The target is a bacterial winged helix-turn-helix domain-containing protein.

Target sequence: MGDSISGRITYKALTLDLEGYKVHVSDQIVDLTQREFELLKILLQNQGRVLSRQTLLNRVWSYDFYGDERIVDTHIKNLRKKLGLDYVETIRGVGYRIDYEIEK

Starting binder, a 76-residue minibinder: SRFVREVVREIVEEVMREAKRRGMDEDEAWDLAQDYVDEFVEAYAKEEGLSDDEAELLFEKLVLGAMDRVEELLSQ

A model of the two together, with the target as the first chain:
């Protein structure tokens, strides 16, 4: 499991500062949009679980958002591109996951 | 809105031209459409001084519109 201390989540090369809304990949700040940050956060908070597009839409866009679930895919693509990492997995037909951290 | 529709039309025209040239499938065309939308929004938001929230909302409107149009044209 990633290390989750109040206000910070760490996972392999990632460090999320929840209070400052900052993400580092190793030592470098990565500039994420609000949607990208929230998606990354919820996936890290639910390591090992596959979260459906509908679940992600409801949690990140709020329950009253009537948008298309495909918007989740667009933000995941941009998130992956900005991180330059393959931690976010697509589980075909189900959703997205960040798996448990396996320590070396 | 009319602005969103006009931008979508221009982006999709370029996507479809490239998709035919390269023989793209639907997923590839969607990826390209998103790349073009990202480029447009980045430049437009900087030029117009959009807030992050405004730029993100514009991105979402444009990318969904472009994906709808690409899907429609490829499924004919």

Every structure here, and every gain, loss or neutral result, is a computational estimate, not a laboratory measurement.

## Round 1: W30E/Q34L

What happens if two helix 2 residues change character together, with W30 becoming an acid and Q34 becoming greasy? The pair is predicted to bind worse than the starting design, so the parent is unchanged. W30 had rested against the target's R70, while Q34 hydrogen-bonded to the backbone of T74 and to N78, and also lay against T74 and K77. Neither E30 nor L34 keeps a lasting contact, although the binder's M67 now reaches R70. Leucine has no polar group to replace the glutamine's hydrogen bonds, which probably contributes, but the two substitutions can't be separated.

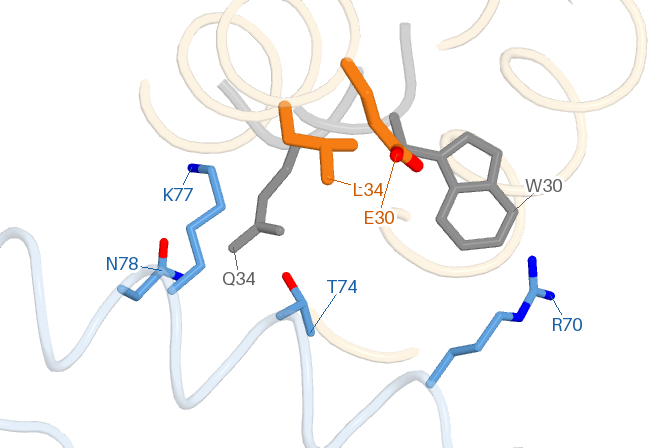
W30E and Q34L beside the target's R70, T74, K77 and N78, with the old side chains in gray, the new ones in orange and the target in blue. Here and below, any dashes link polar atoms that lie close in one sampled model; the description keeps to bonds found in a majority of the models.

## Round 2: D38N

D38, one helix turn after Q34, hydrogen-bonds to the target's N78. Does it need its negative charge to do so? Apparently not: D38N is predicted to strengthen binding, and it is carried forward into the new parent. The asparagine keeps the hydrogen bond to N78. Aspartate had no salt bridge here, so a neutral amide may simply suit a neutral partner better than an unpaired charge does.

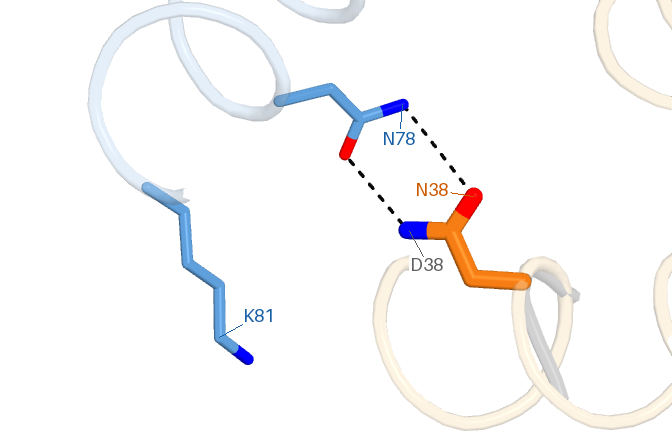
D38N beside the target's N78 and K81.

## Round 3: E14K/Q34N

Can Q34 be shortened to asparagine, which has the same amide on a smaller side chain, while E14 on helix 1 switches charge? This double substitution is expected to be a weaker binder, and the parent stays. Residue 14 touches nothing on the target before or after. N34 still meets K77 and hydrogen-bonds to N78, but its contacts with T74 are gone, including the hydrogen bond to that residue's backbone. The shorter reach of asparagine is a likely factor, though E14K was changed at the same time.

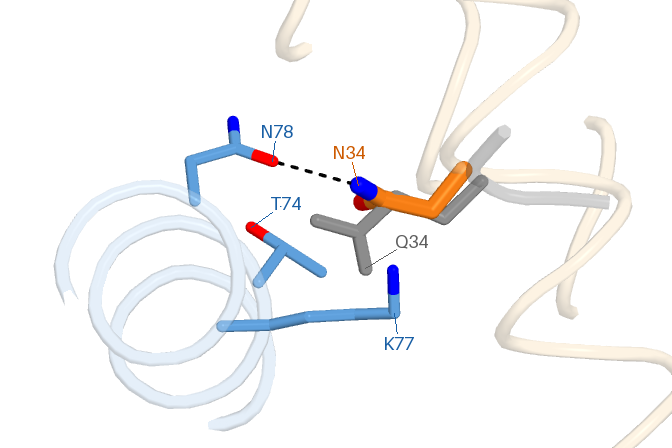
Q34N beside the target's T74, K77 and N78.

## Round 4: Q34H

Would histidine, a polar ring, serve at position 34? On its own, Q34H is predicted to weaken binding, so glutamine remains in the parent. H34 holds on to the T74 backbone hydrogen bond and still lies against T74 and K77. What disappears is the hydrogen bond to N78. The result suggests that covering only one of glutamine's two hydrogen-bonding partners isn't enough.

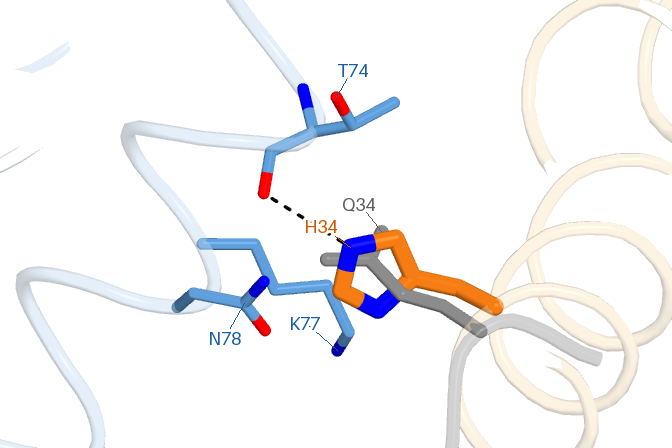
Q34H beside the target's T74, K77 and N78.

## Round 5: Q34R

What about arginine, which is longer and positively charged? Q34R is predicted to be badly damaging, and it is not kept. R34 retains the hydrogen bond to N78 and its packing against T74 and K77, but loses the one to the T74 backbone. Nearby, the binder's E56 gives up its contact with H75 and gains a hydrogen bond to the backbone of the target's own Q34. A likely problem is charge, since arginine sits against the target's K77, which is also positive.

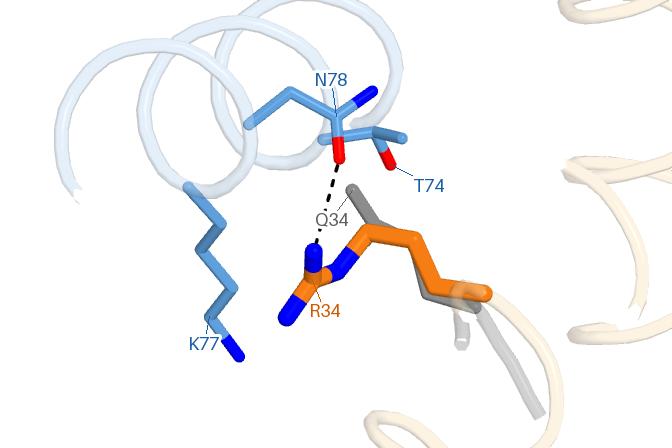
Q34R beside the target's T74, K77 and N78.

## Round 6: E10R/W30F

Is the large tryptophan at position 30 worth keeping, or will a smaller aromatic ring do, here alongside a charge swap at E10 on helix 1? The double substitution is predicted to bind better, and both changes join the parent. The contacts don't explain why. Residue 10 touches nothing in either version, W30 had only a light contact with R70, and F30 has none that lasts. M67 even loses its packing against T74. Which substitution brings the benefit remains open.

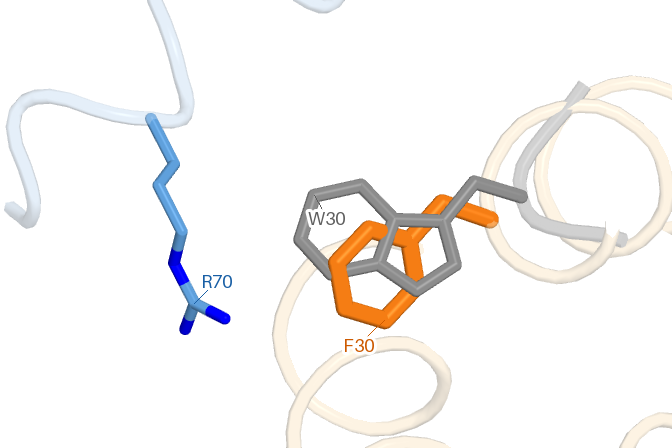
W30F beside the target's R70.

## Round 7: D53T/D68W

On helix 3, the binder's D68 pairs with the target's R70 but also sits near the target's D68, which carries the same negative charge. Can tryptophan replace it, with D53T alongside? The pair is predicted to be tolerated, with binding roughly level, so the parent stays as it was. W68 gives up the salt bridge to R70 and gains a hydrogen bond to the target's D68. T53 loses only a glancing contact with the target's Q34. Relief from the like-charge clash may offset the lost salt bridge.

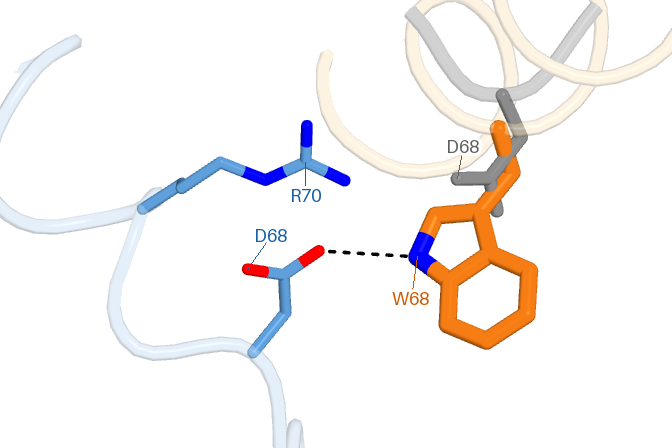
D68W beside the target's D68 and R70.

## Round 8: N38H

Position 38 now holds asparagine. Could histidine, also polar but bulkier, take over? N38H is predicted to be severely damaging, and N38 stays. Asparagine's hydrogen bond to the target's N78 is lost, leaving H38 with just a slight touch on the same residue. Being polar is evidently not sufficient here; the ring's different size and shape may keep it from pairing with N78.

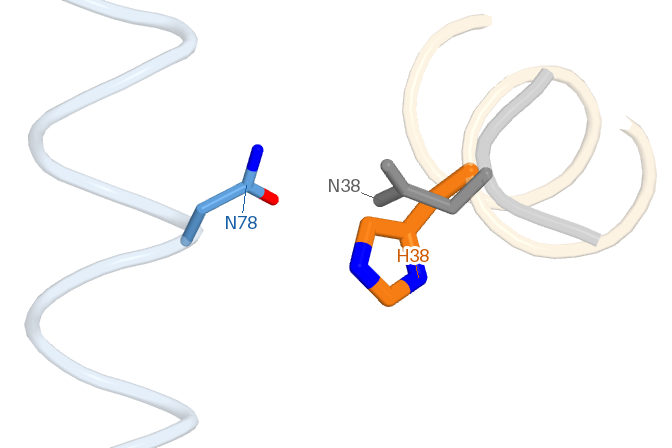
N38H beside the target's N78.

## Round 9: F59L/E71G

How much do an aromatic ring and an acid on helix 3 matter, if F59 becomes leucine and E71 becomes glycine? Together they are expected to give a far weaker binder, and neither is kept. L59 still packs on T74 but no longer on H75, and G71 cannot form the salt bridge that E71 made with R70. The disturbance spreads: D31 loses its packing on K77, Q34 its hydrogen bond to N78, and the binder's D68 its salt bridge to R70. New contacts from F30 to R70 and from V63 to I71 don't compensate. Lost charge pairing is a reasonable part of the explanation, but the shares are unknown.

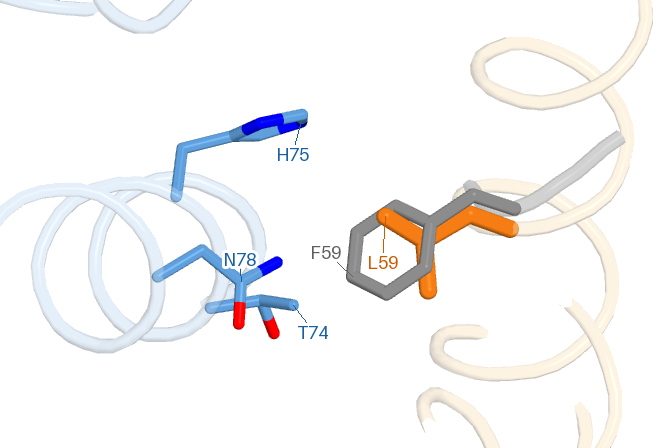
F59L beside the target's T74, H75 and N78.

## Round 10: D68P

If position 68 can change, does proline fit there? Alone, D68P is predicted to weaken binding greatly, and the parent keeps its aspartate. P68 makes no lasting contact, so the salt bridge to R70 is gone. The binder's E26 forms one with R70 instead, and F30 packs there too, which hints at a shifted pose. Proline generally fits poorly inside a helix, and that may matter more than the missing charge, given that the D68W pair held level.

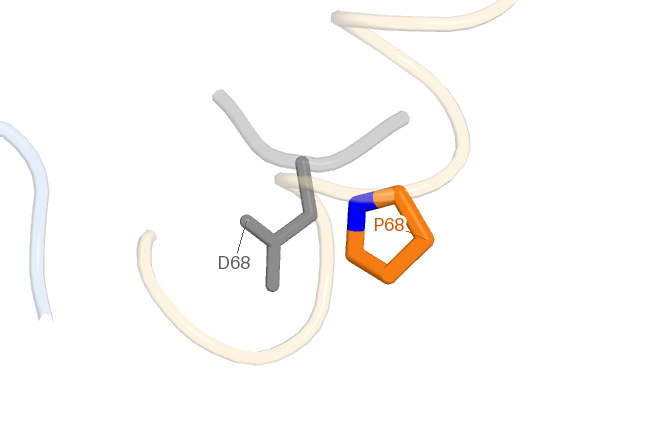
D68P, with the old binder laid onto the new pose; no target residue is close enough to be drawn.

## Round 11: Q34N/D53A

Does asparagine at 34 fare differently with D53A as its companion? This pair is again predicted to bind worse, and the parent is unchanged. N34 keeps its packing on T74 and K77 and its hydrogen bond to N78, but not the one to the T74 backbone. A53 drops a marginal contact with the target's Q34, while M67 gains packing on T74. The shorter side chain is again a plausible cause, with D53A's share unresolved.

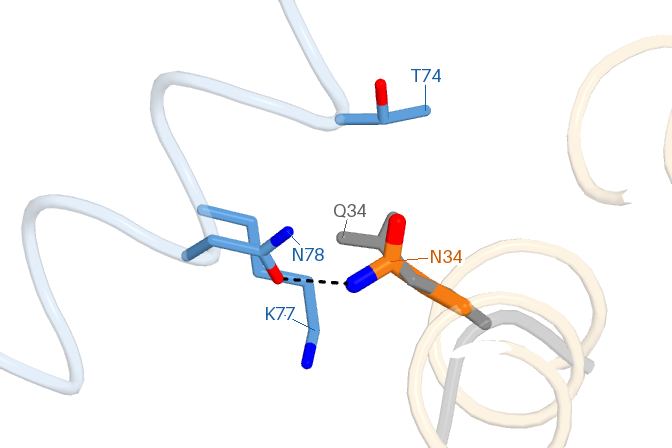
Q34N beside the target's T74, K77 and N78.

## Round 12: Q34R/E71S

Can arginine at 34 work if E71 also becomes a small, neutral serine? The combination is predicted to be heavily damaging, and it goes no further. R34 packs on T74, K77 and N78 and hydrogen-bonds to N78, yet lacks the T74 backbone bond. S71 loses the salt bridge to R70, and both D31 and D35 lose contacts with K77. Arginine's positive charge next to K77 could account for some of this, as it could when Q34R was tried alone.

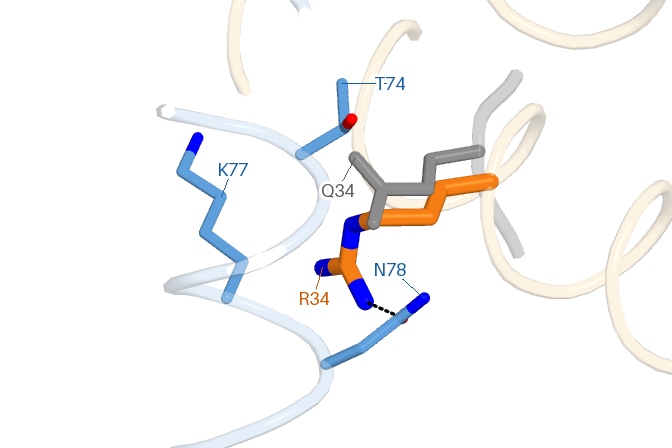
Q34R beside the target's T74, K77 and N78.

## Round 13: E60L

E60, on helix 3, forms a salt bridge with the target's R35, hydrogen-bonds to W61 and H75, and packs on I71 and H75. Could a greasy leucine do better among those rings? E60L is predicted to be strongly damaging, so E60 stays. L60 does find hydrophobic company, packing on F65, Y66, I71 and H75. E56 swings over to hydrogen-bond with W61 and H75, abandoning its own contacts with T33 and the R35 backbone. Leucine can't pair with a charged arginine, and the added packing seems not to make up for it.

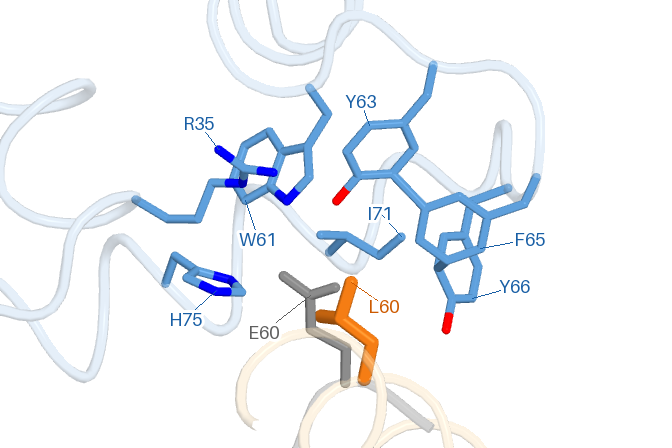
E60L beside the target's R35, W61, Y63, F65, Y66, I71 and H75.

## Round 14: D31W/E60M

What if two acids are replaced at once by large hydrophobic residues, D31W on helix 2 and E60M on helix 3? The double substitution is expected to bind far worse, and the parent holds. In the parent, D31 has a salt bridge, packing and a backbone hydrogen bond to K77. The model of the new pair is too uncertain to read contacts from, so it can't show how either residue fails. Losing two negative charges that face K77 and R35 is a likely contributor.

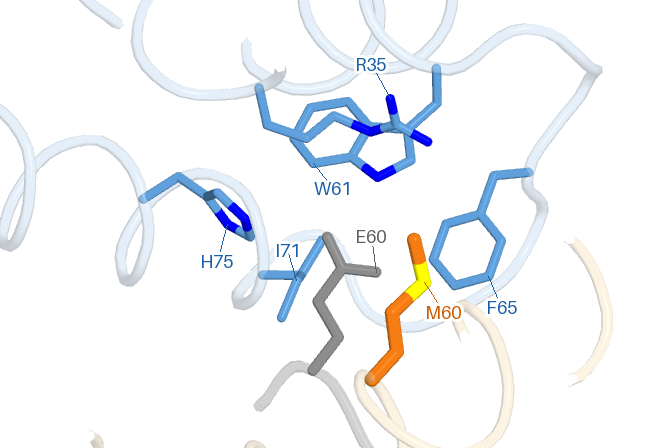
E60M beside the target's R35, W61, F65, I71 and H75.

## Round 15: D31Y/N38Y

Would tyrosines, aromatic but with a polar tip, suit positions 31 and 38? Binding is predicted to weaken severely, and neither is adopted. Y31 still packs on K77 but loses the salt bridge and the backbone hydrogen bond. Y38 only grazes N78 and K82, and Q34 loses its hydrogen bonds to T74 and N78. Tyrosine's bulk may be pushing helix 2 out of place, though the two substitutions can't be told apart.

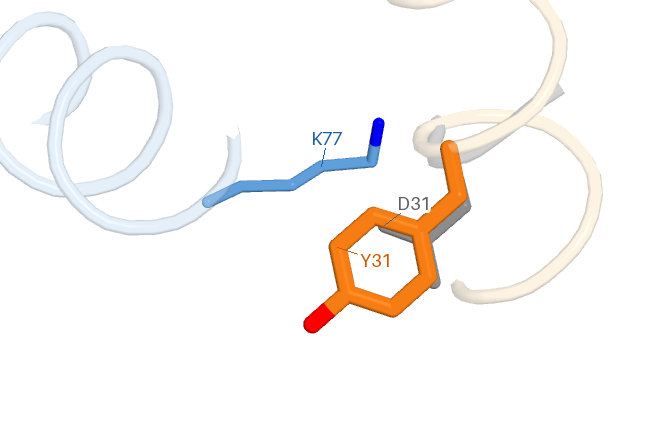
D31Y beside the target's K77.

## Round 16: E60D/D68A

Is a shorter acid enough at 60, with D68 cut back to alanine? This pair is predicted to be far worse than the parent, which continues unchanged. D60 preserves the salt bridge to R35, the hydrogen bonds to W61 and H75, and the packing on I71; only the packing on H75 goes. A68 loses the salt bridge to R70. The missing charge pair may contribute, but these modest changes don't fully explain so large a drop.

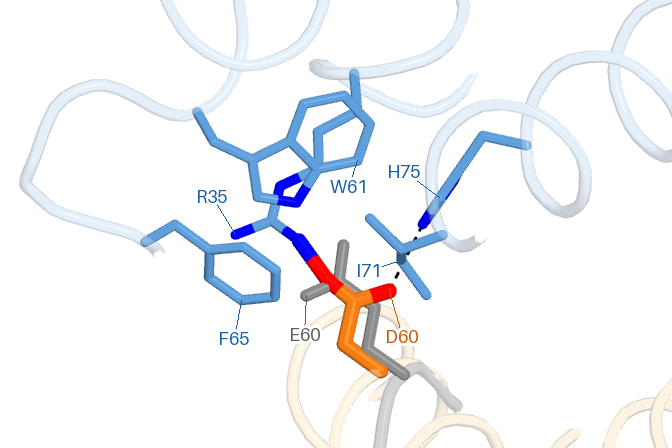
E60D beside the target's R35, W61, F65, I71 and H75.

## Round 17: M24L/M67L

Can two methionines be exchanged for leucine, M24 in a loop and M67 on helix 3? The swap is predicted to be tolerated, with no clear change, so the parent keeps its methionines. Residue 24 touches nothing on the target in either form. M67 packs on R70, whereas L67 only brushes R70 and T74. Both side chains are hydrophobic and similar in size, which fits the neutral result.

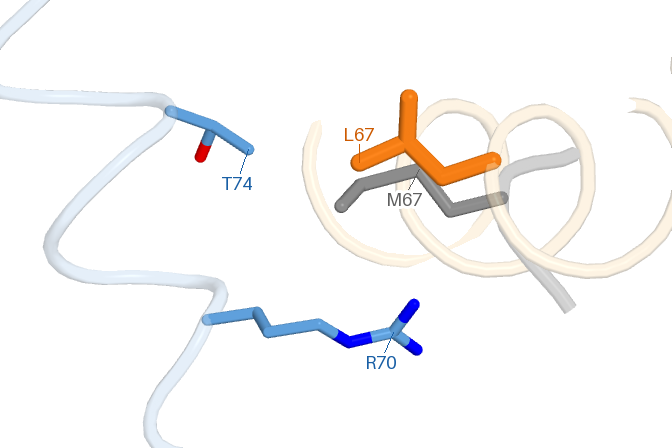
M67L beside the target's R70 and T74.

## Round 18: Q34N/M67Y

Could a larger aromatic at 67 add contact, paired with asparagine at 34? Together they are predicted to weaken binding sharply, and the parent stays. Y67 does pack on both R70 and T74. N34 hydrogen-bonds to T74 and N78, but loses its packing on K77 and the bond to the T74 backbone, and D35 loses its salt bridge to K77. Tyrosine's extra bulk may disturb the neighboring helix, but the contacts can't settle it.

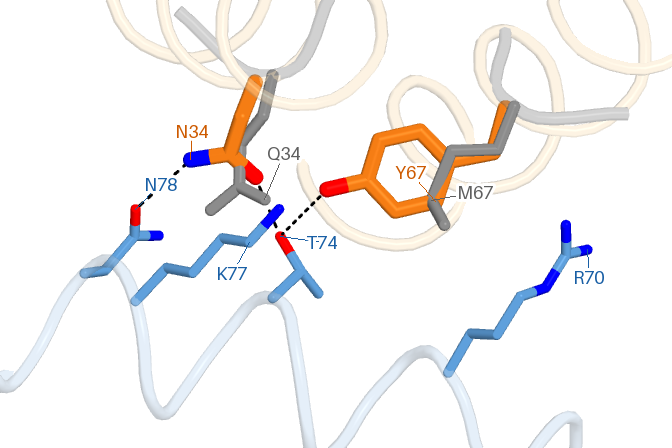
Q34N and M67Y beside the target's R70, T74, K77 and N78.

## Round 19: E60M

What does methionine do at 60 by itself? E60M alone is predicted to be highly damaging, and E60 is retained. M60 packs on F65, G67 and I71, but the salt bridge to R35 and the hydrogen bonds to W61 and H75 vanish. As with leucine, E56 turns to W61 and H75 and leaves T33 and the R35 backbone. An uncharged side chain again appears unable to replace the acid.

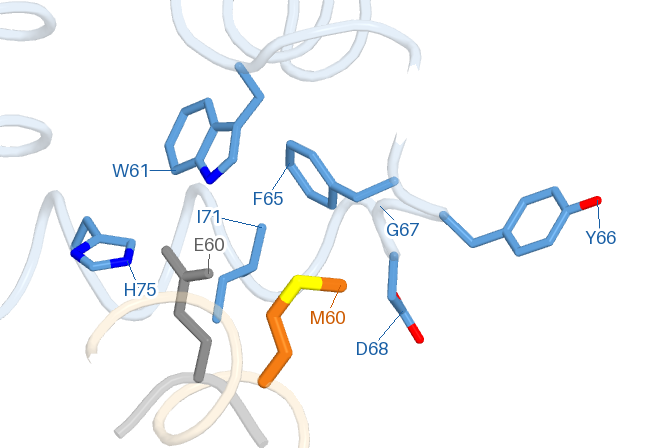
E60M beside the target's W61, F65, Y66, G67, D68, I71 and H75.

## The design that comes out ahead

The best design is the parent set in round 6, carrying D38N, E10R and W30F. It is predicted to be a far stronger binder than the starting design.

Final binder: SRFVREVVRRIVEEVMREAKRRGMDEDEAFDLAQDYVNEFVEAYAKEEGLSDDEAELLFEKLVLGAMDRVEELLSQ

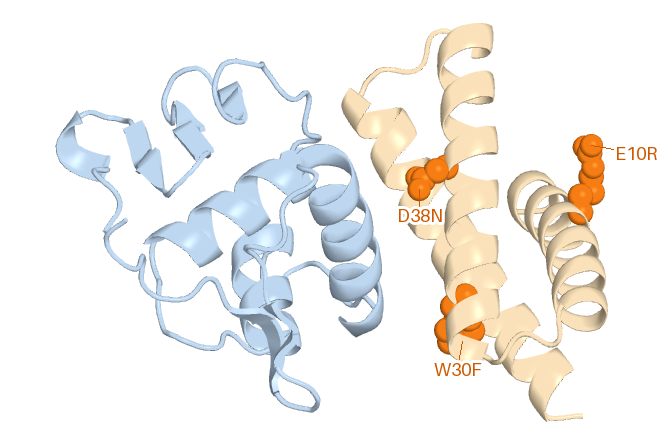
The whole final complex, with the target in pale blue, the binder in pale orange, and the side chains that differ from the start as orange spheres.

## What this target wants from a binder

The predictions favor a polar, precisely sized helix 2. Position 34 wants glutamine, the only residue tried that bonds to both N78 and the T74 backbone; histidine and arginine alone are predicted to be worse, as is every combination containing leucine or asparagine. Position 38 wants a small amide facing N78, not histidine, and probably not tyrosine. Acids at 31 and 35 suit the target's lysines K77 and K81, though 31 was changed only in pairs and 35 never.

On helix 3, E60 is the clearest requirement: leucine and methionine each fail alone in the predictions, even while gaining hydrophobic contacts. Aspartate also did badly, but only alongside D68A. E56, which reaches T33, R35 and H75, was never tested. F59 and E71 look useful against T74, H75 and R70, with evidence only from combinations. Position 68 is more forgiving, since tryptophan was level in a pair, but proline is best avoided. Position 67 seems to accept a medium-sized hydrophobic residue.

Above all, the predictions advise against trading charge pairs and hydrogen bonds for grease, and against placing positive charge beside K77.